The target is a DUF6894 domain-containing protein from Sphingomonas.

Target sequence: MPRFYFDLYNGLGLTKDEEGQAAPDEGAARDLAIESIRSLLGDEVQGGELDLRGRVEIKRDTGEVVMQVRFDEAVSVRLPEESRHH

Starting nanobody, numbered sequentially along the chain: QVQLVQSGGGLVQAGGSLRLSCAASVRGIRIHTMGWYRQAPGKQRELVADISRSGSTNYADSGKGRFTISRDNAKNTVYLQMNRLKPEDTAVYYCHAVWTFVSEQHAWGQGTQVTVSS

Modelled complex:
Amino acid sequence: MPRFYFDLYNGLGLTKDEEGQAAPDEGAARDLAIESIRSLLGDEVQGGELDLRGRVEIKRDTGEVVMQVRFDEAVSVRLPEESRHH
Amino acid sequence: QVQLVQSGGGLVQAGGSLRLSCAASVRGIRIHTMGWYRQAPGKQRELVADISRSGSTNYADSGKGRFTISRDNAKNTVYLQMNRLKPEDTAVYYCHAVWTFVSEQHAWGQGTQVTVSS
Repeated sequence: MPRFYFDLYNGLGLTKDEEGQAAPDEGAARDLAIESIRSLLGDEVQGGELDLRGRVEIKRDTGEVVMQVRFDEAVSVRLPEESRHH
Repeated sequence: QVQLVQSGGGLVQAGGSLRLSCAASVRGIRIHTMGWYRQAPGKQRELVADISRSGSTNYADSGKGRFTISRDNAKNTVYLQMNRLKPEDTAVYYCHAVWTFVSEQHAWGQGTQVTVSS
């Protein structure tokens, strides 16, 4: 089973994934990244903040970047819609 | 990235006390375990104490009864109160943090020298 590495980029810079995680394919790796981003954002919300600036780069053991997942791709955000009145 | 900013340490006479602090410079990361390790010249790095997010503590025998670990989860900060210091406590002390993002992640502080003179 291939091993993928999940480097986290946010306002503090890069947190490099040195351990990696086995997953059957790139789709499974993407799902892991999404789940982990959601968990990270959930913890941030518990502290009263939500910052969607960031991404995860998914890499193989060779260092090849196979894809990235932005934080704003991992969640759907809906804000109150305000009608404009004249 | 995660940075561990250590403070405290220095030179103290035997029988004295020191308080070490270590703050994680992070946002949006829930740190599971924080702790302190030490390394004396010619020796392996060894655990001194660690503390889980829930407050469960683990102490090495060498400091048990003299050292107290505590943490402030809101500040991602861990403290080590060291009392009745002995020359054998002389070492470089390292802060350590463990968290999960996809996999288990680790960070180490740069170390601070603690020197206990007779």

All structures and binding effects described here were predicted by computation, and none was measured.

The H32K+Q105R mutant ranked higher than the starting nanobody, which could not be placed on the target with confidence. R105 in CDR3 formed a salt bridge with target loop residue D17, while K32 in CDR1 found no stable partner. Charge pairing may have helped to settle the binder. This mutant became the parent, the best design so far and the base for further mutation.

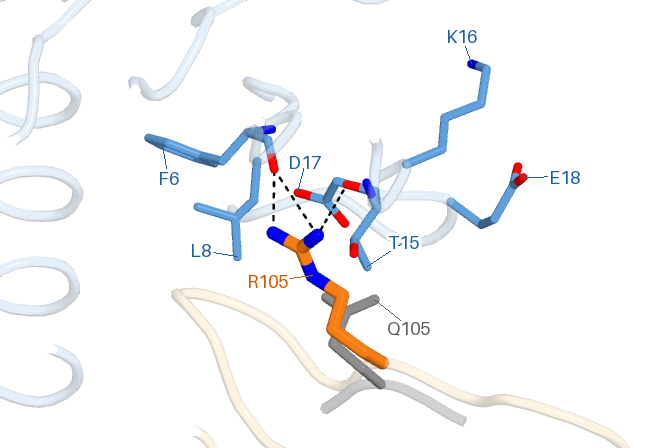
Binder Q105R near target T15, K16 and D17, with the old side chain gray, the new one orange and target residues blue. In every panel, a dashed line is a polar contact in that particular model; the description keeps to bonds found in a majority of the models.

With F101L+S103G, predicted affinity was lower, and the mutant was dropped. Its binding mode was uncertain. The parent's F101 had nestled against target L8 and V56 on the strands and S36 and L40 on a helix, whereas S103 had no lasting contact. Leucine may have filled this largely hydrophobic patch less well than the flat ring.

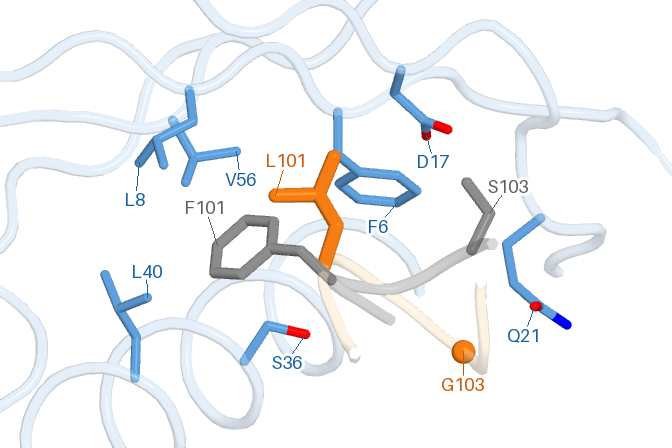
Binder F101L+S103G with target L8, D17, S36, L40 and V56.

I29L+R30Q+S103R ranked higher and became the parent. Unlike the serine, R103 reached an acidic target loop, forming salt bridges with D17 and E19 and lying along E19 and G20. In CDR1, I29 had grazed target L40, whereas L29 rested against target L8; Q30 kept the arginine's packing with target D43. The new charge pairs offered a plausible, though not isolated, explanation.

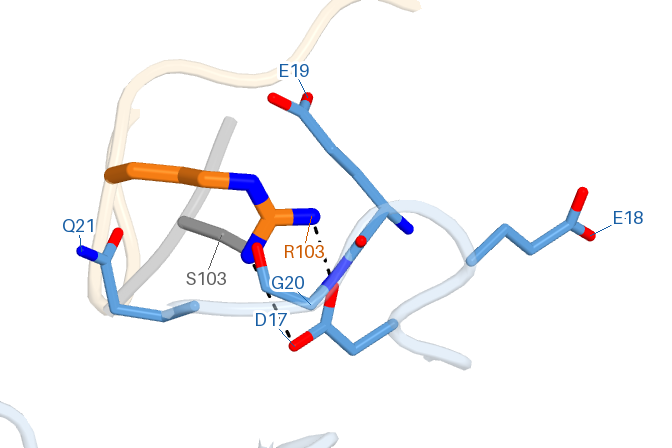
Binder S103R beside target D17, E19 and G20.

L29R+R103Y left predicted affinity about the same, so the parent stayed. Y103 traded the salt bridges for hydrogen bonds to target D17 and the G20 backbone, and still lay along the loop. R29 left target L8 and merely brushed E44, while binder R53 gained a salt bridge with target D43. Gains and losses may have cancelled.

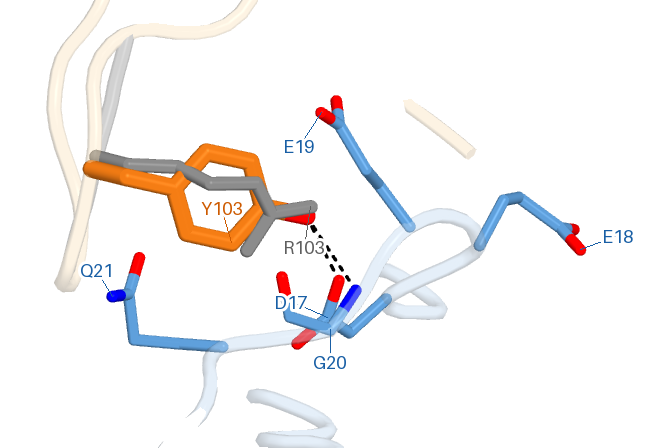
Binder R103Y beside target D17, E19 and G20.

The L29F+W99T+F101W mutant ranked lower and was discarded. W101 hydrogen-bonded to the target's F6 backbone but lost the phenylalanine's contacts with I37 and L40. F29 touched target L8 and T15, and position 99 had no steady partner either way. The binder shifted, perhaps to accommodate the larger rings, and R103 lost its salt bridges, although R105 gained one with target E19.

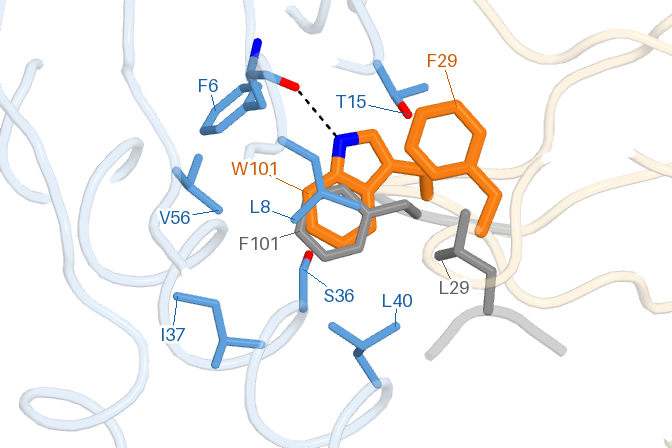
Binder F101W+L29F among target F6, L8, T15, I37 and L40.

Predicted affinity was lower for R27H+G28D+R105G, which was set aside. No reliable pose emerged. In the parent, R27 had leaned on target L12, G28 had lain close to target L40 and E44, and R105 had paired with target D17. Removing arginines and adding an aspartate probably suited this acidic surface poorly.

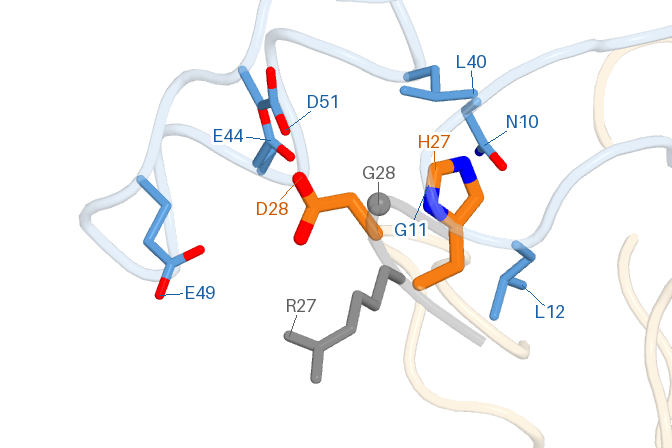
Binder G28D+R27H, overlaid on the parent's pose, near target L12, L40 and E44.

Q30H+V102S ranked far lower and was not kept. The model could no longer place the binder with confidence. Q30 had touched target D43, while V102 had fitted against target F6, Q21 and L32, with a backbone hydrogen bond to target S36. Serine offers little of valine's branched nonpolar surface, a likely cost, although the histidine may have contributed.

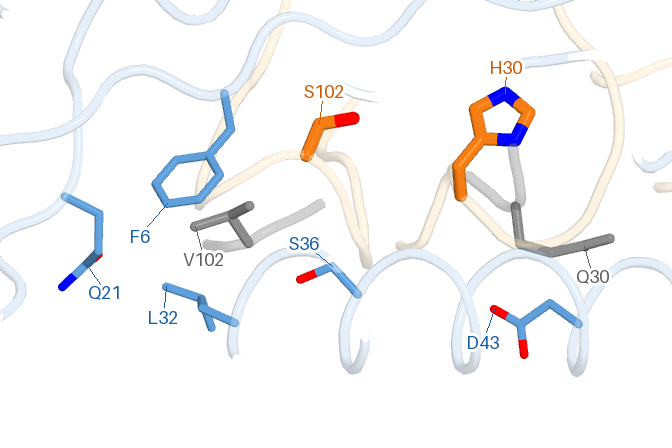
Binder V102S+Q30H, overlaid on the parent's pose, with target F6, Q21, L32, S36 and D43.

For I31P+R53Q+S54G, predicted affinity was higher, making it the parent. In CDR2, where neither old residue had held a contact, Q53 settled against target D43 and G54 skimmed target Q46 and G47. Position 31 remained without a partner, yet CDR1 changed its grip: K32 formed a salt bridge with target D43, and the G28 backbone hydrogen-bonded to target N10. Contacts of R27 with target L12 and Q30 with target D43 disappeared, as did R103's salt bridge with target E19. Proline and glycine may have acted by reshaping the loops.

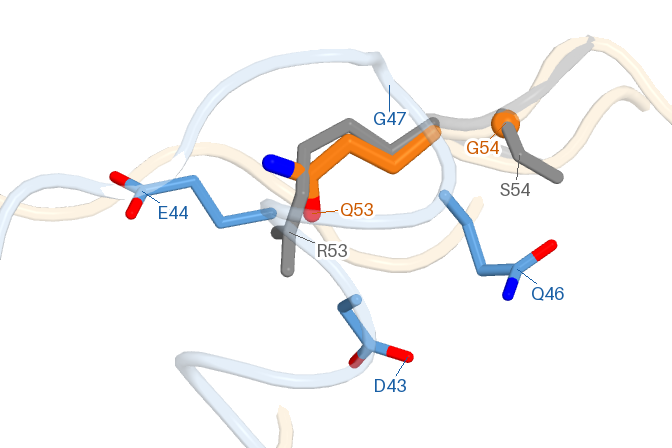
Binder R53Q+S54G near target D43, Q46 and G47, with the old binder overlaid on the new pose.

G28K+K32Y+F101Y ranked far lower and was abandoned. Its pose was unresolved, and each mutation had altered a contact residue. Lysine added bulk where G28 met target N10, Y32 lacked the charge to pair with target D43, and Y101 brought a hydroxyl to the hydrophobic patch. Any of these could have been costly.

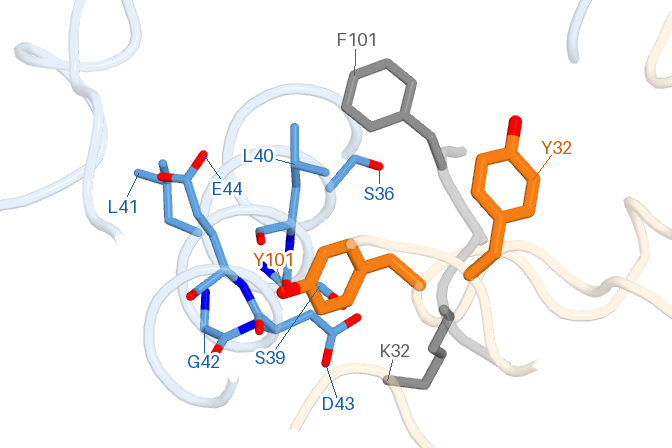
Binder F101Y+K32Y, overlaid on the parent's pose, near target S36, L40 and D43.

The Q30R+T33I mutant ranked higher and took over as parent. Q30 had been left without a partner, and the restored arginine formed a salt bridge with target loop residue E49, rather than lying against D43 as it had earlier. Position 33 made no stable contact before or after, so the long, positive side chain seemed the likelier contributor.

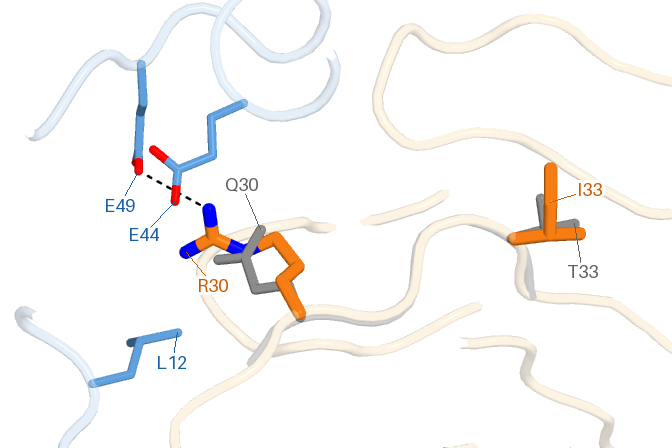
Binder Q30R+T33I with target L12, E44 and E49.

Predicted affinity was far lower with F101L+R103K, and the parent was retained. As with the earlier F101L mutant, no dependable pose was found. Besides losing the ring, the binder lost the arginine that paired with target D17 and hydrogen-bonded to the G20 backbone. Lysine keeps the charge but lacks the broad guanidinium group; its separate effect was unknown.

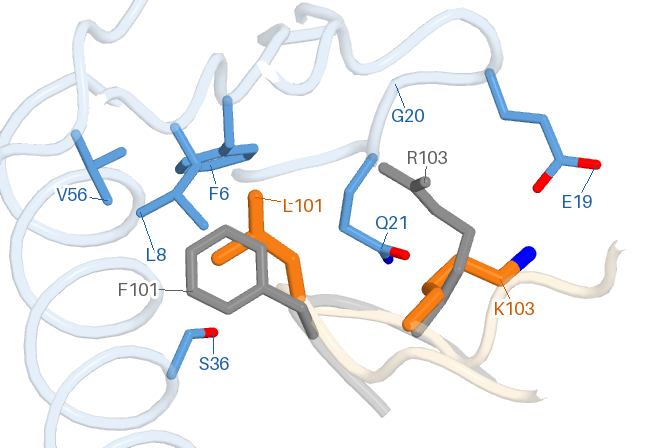
Binder F101L+R103K with target L8, E19, G20, S36 and V56.

G28D+K32R+G54P ranked far lower and was rejected. None of the new residues held a contact, so the links to target N10 and D43 at positions 28 and 32 were gone. R30 also released target E49, and Q53 left target D43. Replacing glycines may have constrained the loops, and keeping a positive charge at 32 did not preserve its salt bridge.

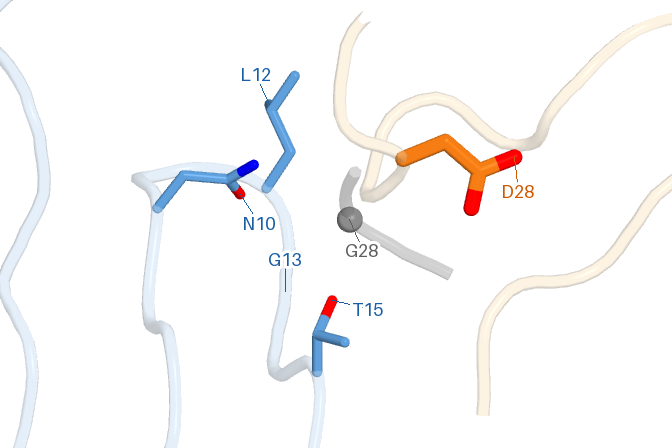
Binder G28D near target N10, L12 and T15.

With L29V+R103Y, predicted affinity was far lower, leaving the parent in place. Y103 hydrogen-bonded to target D17 but lacked the arginine's bond to the G20 backbone. V29, like the leucine, touched the target only lightly, yet G28 lost target N10 and K32 lost target D43. Since R103Y had appeared in a mutant that matched an earlier parent, the β-branched valine or the changed loops around it may have mattered more.

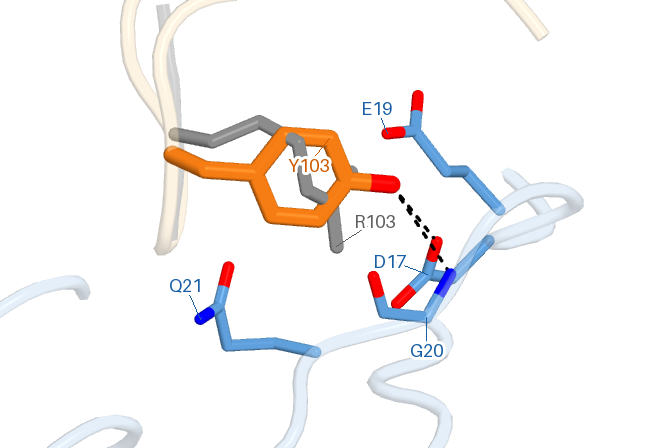
Binder R103Y with target D17, E19, G20 and Q21.

Q53R+R105S ranked far lower and was not carried forward. R53 turned the glutamine's packing with target D43 into a salt bridge, but K32 lost its own, suggesting competition for the same carboxylate. S105 had no partner, though R105 had by then only grazed target E19. Contacts alone did not explain so large a drop.

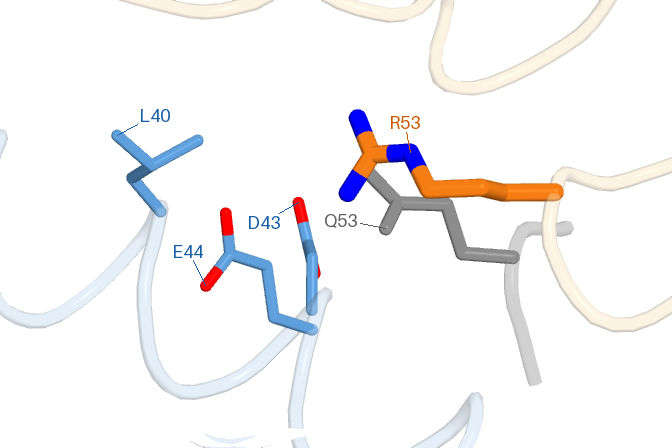
Binder Q53R near target L40, D43 and E44.

G28P+Q53F+G54K gave far lower predicted affinity and was dropped. P28 lay against target N10 and E44 without the backbone hydrogen bond, which proline cannot donate. F53 and K54 held neither of their predecessors' contacts. In the shifted pose, R27 paired with target E49, but K32 lost target D43. Both glycines may have been needed for a close fit.

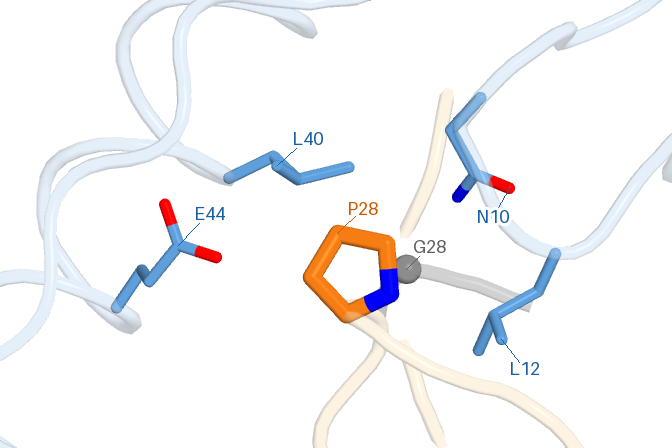
Binder G28P near target N10 and E44, with the old binder overlaid on the new pose.

The R30K+Q53Y+R103N mutant ranked far lower and did not replace the parent. K30 paired with target D43 instead of E49, while K32 and Y53 were left without D43. N103 kept the loop contacts, but with a neutral hydrogen bond to target D17. The binder shifted and G28 lost target N10. New contacts, from R27 to target D51 and R105 to the target's F6 and T15 backbone, apparently did not compensate.

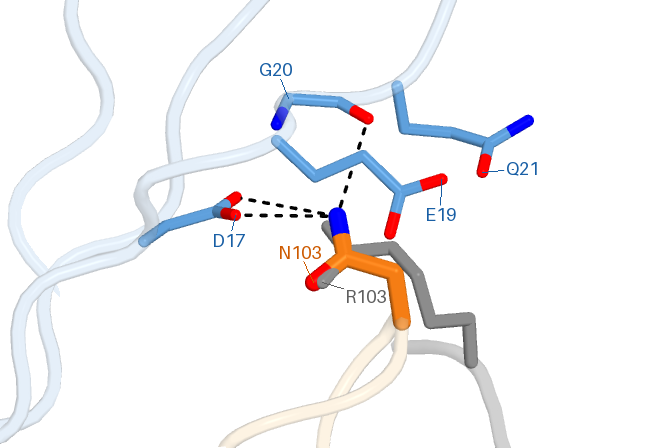
Binder R103N beside target D17, E19 and G20.

The best design was the Q30R+T33I mutant. It ranked far higher than the start, with a moderately confident predicted interface, and differed from it by I29L+I31P+H32K+T33I+R53Q+S54G+S103R+Q105R.

Final sequence: QVQLVQSGGGLVQAGGSLRLSCAASVRGLRPKIMGWYRQAPGKQRELVADISQGGSTNYADSGKGRFTISRDNAKNTVYLQMNRLKPEDTAVYYCHAVWTFVRERHAWGQGTQVTVSS

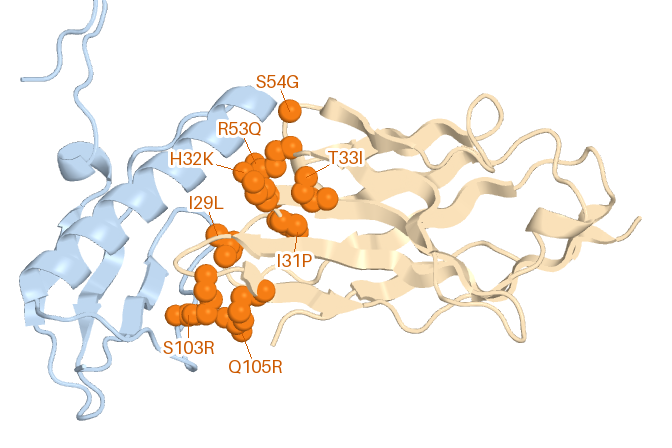
The final complex, with the target pale blue, the binder pale orange and side chains that differ from the start as orange spheres.

For this target, the predictions favor a hydrophobic CDR3 anchor flanked by positive charges, although no mutation was tested alone. The anchor is phenylalanine at binder 101, against target L8, S36, L40 and V56, and valine at 102, against target F6, Q21 and L32. The preferred charge pairs join binder R103 to target D17, binder K32 to target D43, and binder R30 to target E49. Neutral Q53 sits beside target D43, the backbones of binder R27 and G28 bond to target T15 and N10, and glycine is favored at 28 and 54.

The predictions argue against resizing the ring at 101, making 102 polar, replacing those glycines or removing R105. They also disfavor a rival positive charge that takes target D43 from K32: a new salt bridge did not ensure higher predicted affinity when established contacts were lost.